# Shaping a minibinder against ribosomal protein bL12

A leucine at the start of a helix, flanked by a glycine and a lysine, marks one end of the binding site on large ribosomal subunit protein bL12 from Clostridium perfringens. The binder is an 80-residue helical miniprotein.

Target sequence: MTKEQIIEAIKEMSVLELNELVKACEEEFGVSAAAPVAVVGGAAAGAAAEEKSEFDVVLTNAGANKIKVIKAVRELTGLGLKEAKEIVDGAPKTLKEAVAKEEAEDMKAKLAEVGAEVELK

Starting binder: SLSKEQREARELAIRVLASMIADPGEREKAEKELEEFSLDEIKDLLREAKIDVKIDMPDRPEAYIIMMAILERIEEILNQ

Backbone model:
């Protein structure tokens, strides 16, 4: 069965048939990969003297992958889905204030992985 | 008001969107949160979900083609 044949079949499905297809896909493909919450230790922080390292984490551009950015914002901030969507839709928006440098850089890196742009202020 | 078919399509949209927004252990929570969204908000999320699928498509074309077709069919029913 070709990709084109599959697409044509889906275009003609009723909601009942579509629901059964989604159930089958969930069983076959499972859930998407669990988002790894990598706590990157500050081992790369050199032996430099400690400096002020509190930053405001500002989402400046959500990018094109808004669904993935919404997921990341929920995970990083603990906000509800509606609040996370409002932040992503309303960028530029501050995600969190007075964040330690290591945490702020981790948040920036995770959001950059999904195509978002972040500034540390 | 929504037809019966449109109500069922909205419920299906919520399940699909939750699977994209939340990890497996949090999917039911995300579904409950999405139930509070308006139909227009659900349609907005479906449109954004299609964009996300297009960006990720090259690595797993069969699964992403199927997902894109599913999202488009749900939108078609909701827009009837």
């Amino acid at each position: 069965m070709t990709k084109e044949q599959i697409i044509e079949a889906i275009k003609e499905m009723s909601v009942l048939e579509l629901n059964e297809l989604v159930k089958a896909c969930e069983e076959e493909f499972g859930v998407s990969a669990a988002a790894p919450v990598a706590v990157v230790g500050g081992a790369a922080a050199g032996a430099a003297a400690e400096e002020k390292s509190e930053f405001d984490v500002v989402l400046t551009n959500a990018g094109a992958n808004k669904i993935k950015v919404i997921k990341a914002v929920r995970e990083l901030t603990g906000l509800g889905l509606k609040e996370a969507k409002e932040i992503v839709d309303g960028a530029p928006k501050t995600l969190k204030e007075a964040v330690a440098k290591e945490e702020a850089e981790d948040m920036k890196a995770k959001l950059a992985e999904v195509g978002a742009e972040v500034e540390l202020k | 008001s929504l037809s019966k078919e449109q109500r069922e399509a909205r419920e299906l949209a919520i399940r699909v969107l939750a699977s994209m927004i939340a990890d497996p252990g949090e999917r039911e929570k995300a579904e409950k949160e999405l139930e509070e969204f308006s139909l227009d908000e659900i349609k907005d999320l479906l449109r954004e979900a299609k964009i996300d699928v297009k960006i990720d498509m090259p690595d797993r074309p069969e699964a992403y083609i199927i997902m894109m077709a599913i999202l488009e069919r749900i939108e078609e029913i909701l827009n009837q």

All structures and binding effects here are model predictions, and experiments might show otherwise. Each variant is compared with its parent, the best design so far. Residues belong to the binder unless marked as the target's.

## Phenylalanine in place of Ala30, Ala49 and Ile77

These residues, in helices 2, 3 and 4, only graze target Leu81, Ile67 and Val15, respectively. Introducing the phenylalanines sharply lowers predicted affinity. No reliable pose emerges, perhaps because the rings need more room than these positions offer.

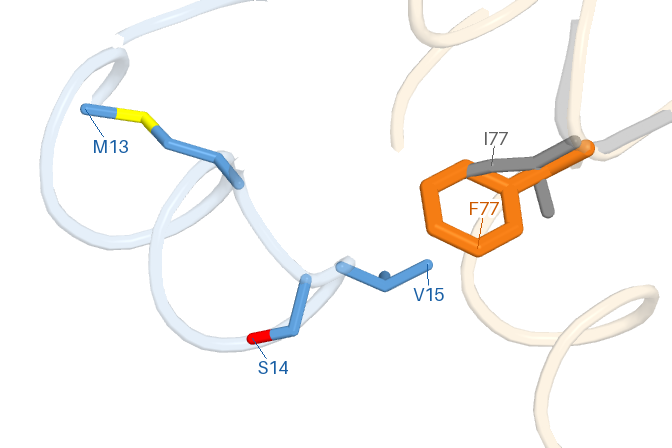
Phenylalanine (orange) in place of Ile77 (gray), overlaid on the parent's pose, with target Met13, Ser14 and Val15 (blue). Throughout, dashed lines are the polar contacts of just the one model drawn; the discussion ignores those that don't recur across predictions.

## Arginine in place of Glu33, leucine in place of Ile51, valine in place of Ile55

Glu33, in helix 2, forms a salt bridge with target Arg74, rests against target Leu81 and hydrogen-bonds to its backbone. In helix 3, Ile51 brushes target Ala64, while Ile55 contacts target Ala64 and Asn65. Against the parent, this variant likely loses heavily on binding. Its placement is uncertain. Facing one arginine with another is a plausible cause, though untested alone.

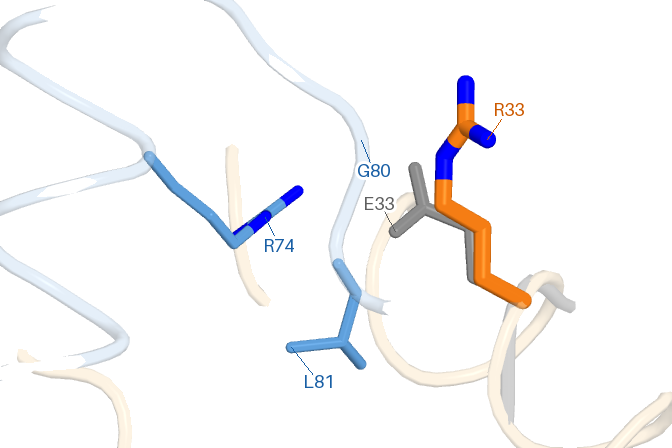
Arginine in place of Glu33, overlaid on the parent's pose, with target Arg74, Gly80 and Leu81.

## Tyrosine in place of Pro24, phenylalanine in place of Glu33

Pro24, in helix 2, lightly touches target Val31 and Ser32, and Glu33 holds target Arg74 and Leu81. The predicted binding outcome is a large loss, with no dependable pose. Phenylalanine can supply neither the salt bridge nor the hydrogen bond, which may explain it.

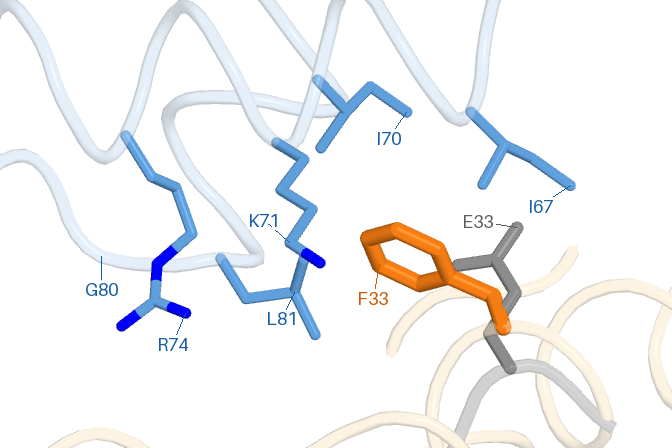
Phenylalanine in place of Glu33, with target residues including Arg74 and Leu81.

## Tyrosine in place of Glu26, glutamate in place of Leu34

Both sit in helix 2, where Glu26 skims target Arg74 and Leu34 lies against target Leu81. Introducing the pair greatly lowers modelled affinity and leaves the pose unresolved. A charge is probably a poor substitute for leucine's nonpolar contact, although the tyrosine may contribute.

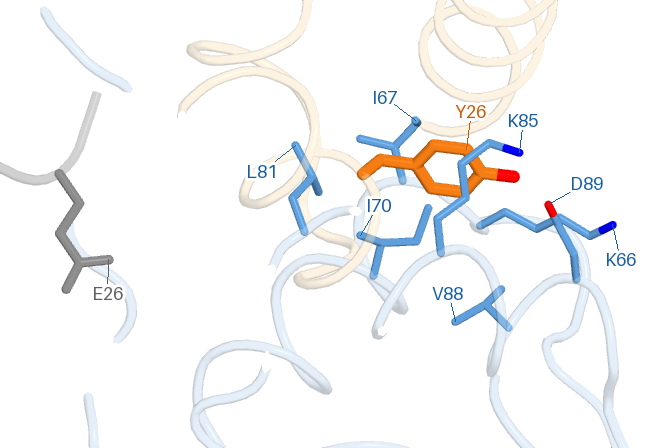
Tyrosine in place of Glu26, overlaid on the parent's pose, with target residues including Ile67, Leu81 and Lys85.

## Alanine in place of Ser19

Ser19, in helix 1, has no lasting target contact. Against the parent, alanine likely wins on binding, and this variant becomes the parent. Ala19 grazes target Glu26, Phe29 and Gly30. Val16 and Met20 now meet target Phe29, and Arg60 pairs with target Glu28. Alanine favors helices and has no hydroxyl to desolvate, so it may help helix 1 settle against the target.

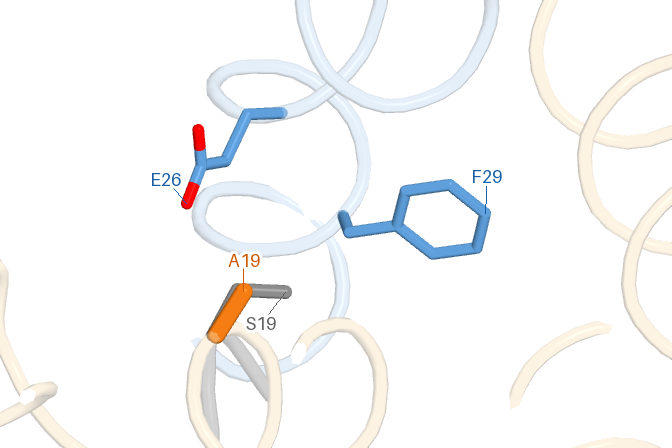
Alanine in place of Ser19, with target Glu26 and Phe29.

## Serine in place of Ala19, aspartate in place of Glu33

Ala19 sits lightly by target Phe29, and Glu33 reaches target Arg74 and Leu81. The computed binding outcome is a large loss. Asp33 keeps the Leu81 contacts but misses Arg74, and the contacts gained with Ala19 disappear. The drop exceeds the earlier gain, suggesting that aspartate's shorter reach adds to the cost of the reversion.

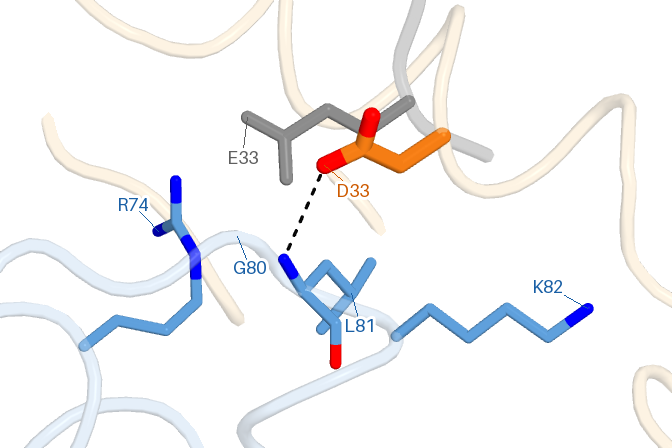
Aspartate in place of Glu33, with target Arg74, Gly80, Leu81 and Lys82.

## Valine in place of Asp23, glutamine in place of Ala30, glycine in place of Leu34

Asp23, in a loop, pairs with target Lys71 near target Glu75. Ala30 brushes target Arg74 and Leu81, and Leu34 leans on that leucine. Introducing these substitutions sharply lowers predicted affinity, and no convincing pose remains. Removing a salt bridge and a hydrophobic contact together probably costs too much.

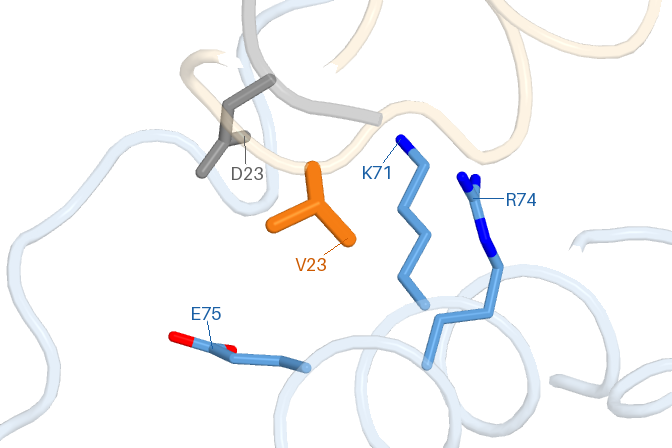
Valine in place of Asp23, with target Lys71, Arg74 and Glu75.

## Tryptophan in place of Arg15, tyrosine in place of Phe37

Arg15, in helix 1, hydrogen-bonds to target Asn19, touches target Lys23 and pairs with target Glu26. The loop residue Phe37 covers target Leu81 and Lys82. Against the parent, this variant likely loses badly on binding. Tyr37 keeps those contacts, while Trp15 lies along target Val22, Lys23 and Glu26 without arginine's polar bonds. Their loss may matter, along with that of the salt bridges from Glu41 and Arg60.

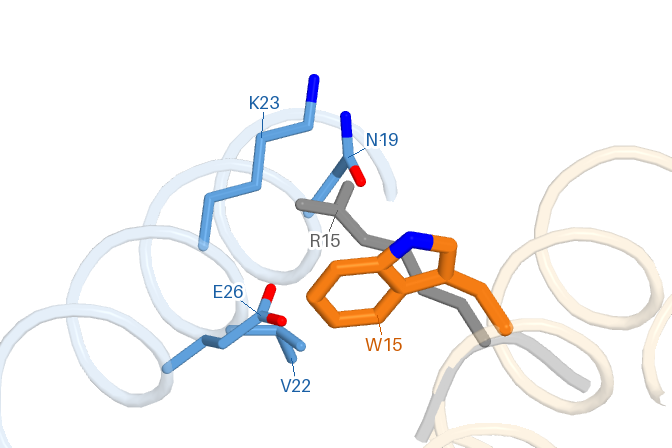
Tryptophan in place of Arg15, with target Asn19, Val22, Lys23 and Glu26.

## Phenylalanine in place of Lys29, proline in place of Leu45, valine in place of Ala69

Lys29 (helix 2) sits near the like-charged target Arg74, Leu45 (helix 3) contacts target Lys85, and Ala69 (helix 4) meets target Ile10. The expected binding outcome is a large loss, without a trustworthy pose. Proline may disrupt helix 3, and valine may crowd the target.

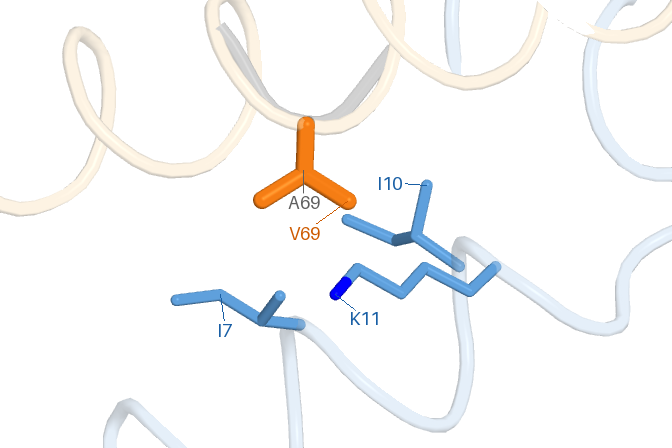
Valine in place of Ala69, overlaid on the parent's pose, with target Ile7, Ile10 and Lys11.

## Glutamine in place of Arg27, threonine in place of Ile55

Arg27, in helix 2, pairs with target Glu26, and Ile55 rests on target Ala64 and Asn65. Introducing both substitutions lowers predicted affinity. Gln27 only skims Glu26, while Thr55 hydrogen-bonds to target Asn65. That bond apparently cannot repay the lost salt bridge and packing.

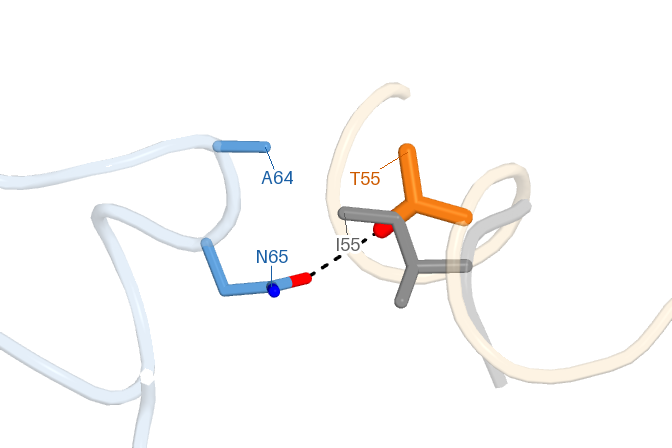
Threonine in place of Ile55, with target Ala64 and Asn65.

## Glutamine in place of Leu12

Leu12, in helix 1, nestles against target Leu18, Asn19 and Val22. Against the parent, glutamine likely loses on binding. It hydrogen-bonds to the backbone of target Val15 and keeps the other contacts except Val22. This largely nonpolar patch seems to prefer a hydrophobic partner.

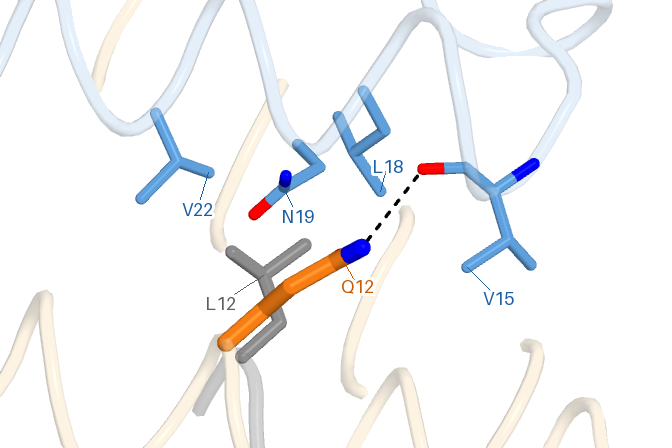
Glutamine in place of Leu12, with target Val15, Leu18, Asn19 and Val22.

## Tryptophan in place of Asp52, lysine in place of Tyr64

Asp52, in helix 3, hydrogen-bonds to the backbone of target Lys66, Ile67 and Lys68. Tyr64, in helix 4, touches target Ser32. The modelled binding outcome is a loss. Lys64 finds no stable partner, and Trp52 contacts target Asn65, Ile67 and Lys68 without the hydrogen bonds. A carboxylate suits the exposed backbone amides at a helix's start, a role tryptophan presumably cannot fill.

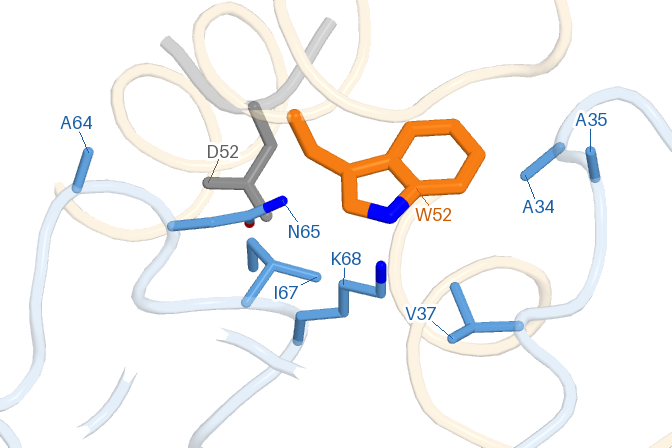
Tryptophan in place of Asp52, with target residues including Asn65, Ile67 and Lys68.

## Valine in place of Glu5, phenylalanine in place of Leu71

Glu5, in helix 1, lies against target Val15, and Leu71, in helix 4, grazes target Phe29. Introducing the pair lowers computed affinity. Val5 scarcely reaches Val15, Phe71 has no persistent contact, and Val16 and Met20 leave target Phe29. Added hydrophobicity seems unhelpful without a fit.

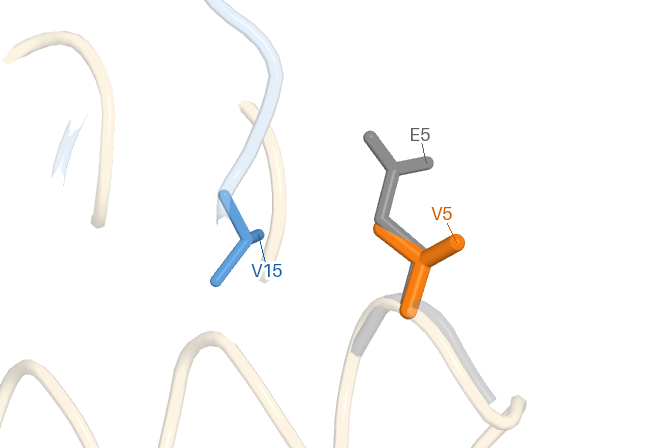
Valine in place of Glu5, with target Val15.

## Lysine in place of Glu48, glutamate in place of Ala63

Glu48, in helix 3, lies along target Lys66 and Ile67, while Ala63, in helix 4, brushes target Glu28. Against the parent, this variant likely wins on binding, and it is carried forward. Lys48 keeps that packing and pairs with target Asp89, despite nearby target Lys85. Glu63 only grazes target Phe29. The new salt bridge is a plausible cause, though Asp44, Ile51 and Asp52 also gain contacts.

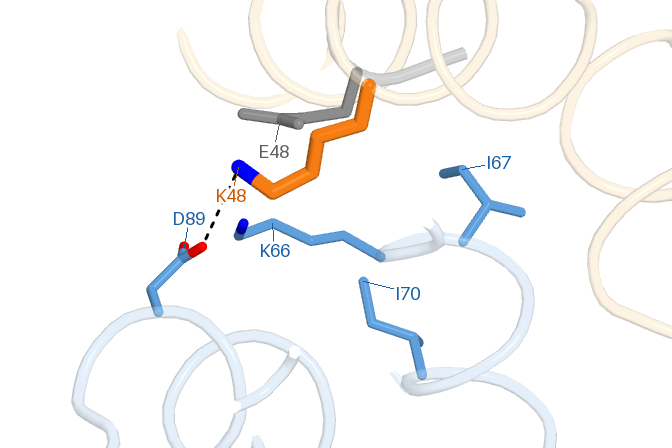
Lysine in place of Glu48, with target Lys66, Ile67, Ile70 and Asp89.

## Valine in place of Ala22, tryptophan in place of Glu41

The loop residue Ala22 skims target Lys71 and Arg74, and Glu41, in helix 3, pairs with target Lys82. The predicted binding outcome is a wash, so the parent stays. Val22 grazes target Arg74, which gains a salt bridge from Glu26. Trp41 spreads over target Lys82, Lys85 and Glu86, perhaps offsetting its lost charge pair.

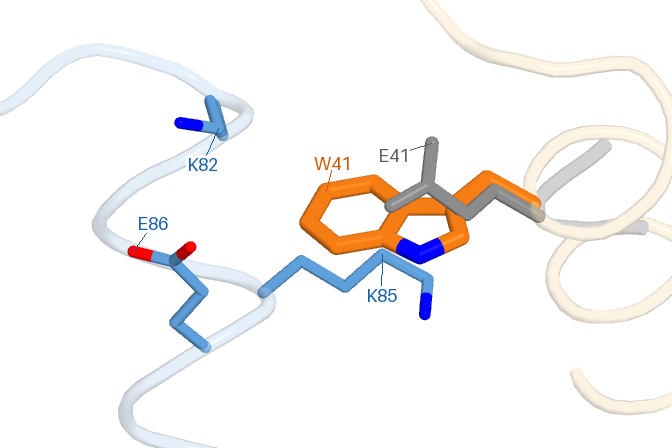
Tryptophan in place of Glu41, with target Lys82, Lys85 and Glu86.

## Arginine in place of Glu31, alanine in place of Ile65, glycine in place of Ala69

Glu31, in helix 2, has no regular target contact. In helix 4, Ile65 meets target Lys3 and Ile7, and Ala69 meets target Ile10. Introducing these substitutions raises predicted affinity, giving a new parent. Arg31 remains unengaged, Ala65 contacts target Lys3 and Ile6, and Gly69 just brushes Ile10. Smaller residues may let the binder seat better: Arg15 now reaches target Val22, and Val16 and Met20 regain target Phe29. No substitution can be credited individually.

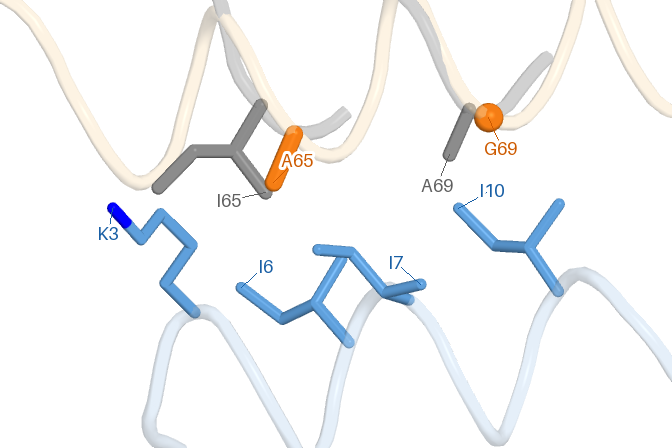
Alanine in place of Ile65 and glycine in place of Ala69, with target Lys3, Ile6, Ile7 and Ile10.

## Valine in place of Leu12, arginine in place of Glu33, glutamine in place of Glu41

Leu12 covers target Leu18, Asn19 and Val22, while Glu33 and Glu41 pair with target Arg74 and Lys82. Against the parent, this variant likely loses heavily on binding. No credible pose forms, plausibly because it combines a shorter hydrophobic side chain with the removal of complementary charges.

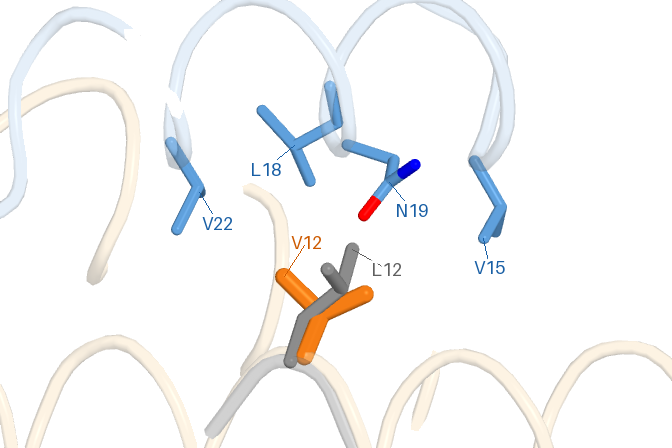
Valine in place of Leu12, overlaid on the parent's pose, with target Val15, Leu18, Asn19 and Val22.

## Phenylalanine in place of Pro24, tyrosine in place of Leu45

Pro24 grazes target Glu27, and Leu45 rests on target Lys85. The expected binding outcome is a large loss. Phe24 finds no lasting partner, while Tyr45 reaches target Ile67, Ile70 and Lys85. These contacts do not explain the drop.

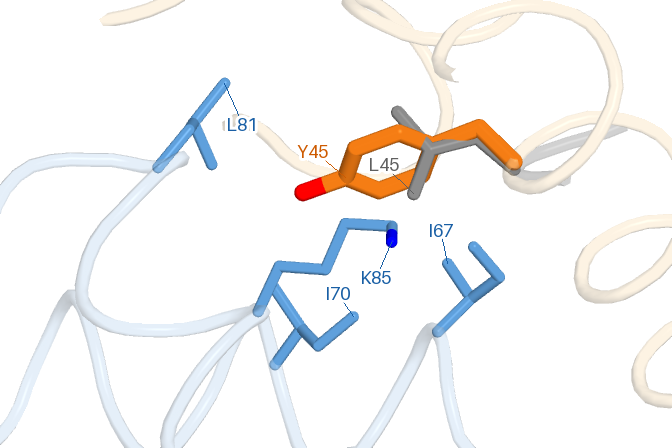
Tyrosine in place of Leu45, with target Ile67, Ile70, Leu81 and Lys85.

## What the target wants

The best design carries Ala19, Arg31, Lys48, Glu63, Ala65 and Gly69. It has a confidently modelled interface and is predicted to bind far better than the starting binder.

Final binder: SLSKEQREARELAIRVLAAMIADPGEREKARKELEEFSLDEIKDLLRKAKIDVKIDMPDRPEEYAIMMGILERIEEILNQ

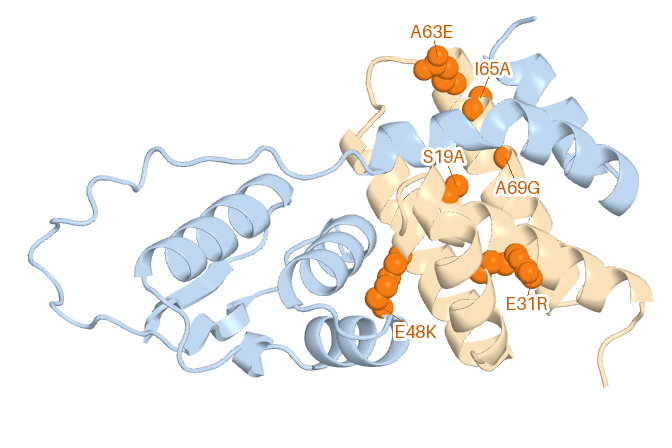
The final complex, with the target pale blue, the binder pale orange and substituted side chains as orange spheres.

The predictions favor hydrophobic side chains on the target's nonpolar patches: Leu12 on target Leu18 and Val22, Val16, Met20 and Ile70 around target Phe29, and Leu34 and Phe37 on target Leu81. Small residues appear to suit positions 19, 65 and 69.

They also favor well-placed charges: Glu33 at target Arg74, Asp23 at target Lys71, Arg15 at target Glu26, Lys48 at target Asp89, and Asp52 on the backbone of target Lys66 to Lys68. Position 41 looks more tolerant.

Most of this evidence comes from combined substitutions, so individual assignments are tentative. The predictions argue against shortening or reversing the charge of Glu33, putting polar residues at positions 12 and 34, placing proline within helix 3, and adding aromatic bulk at the expense of polar bonds or merely to enlarge a glancing contact.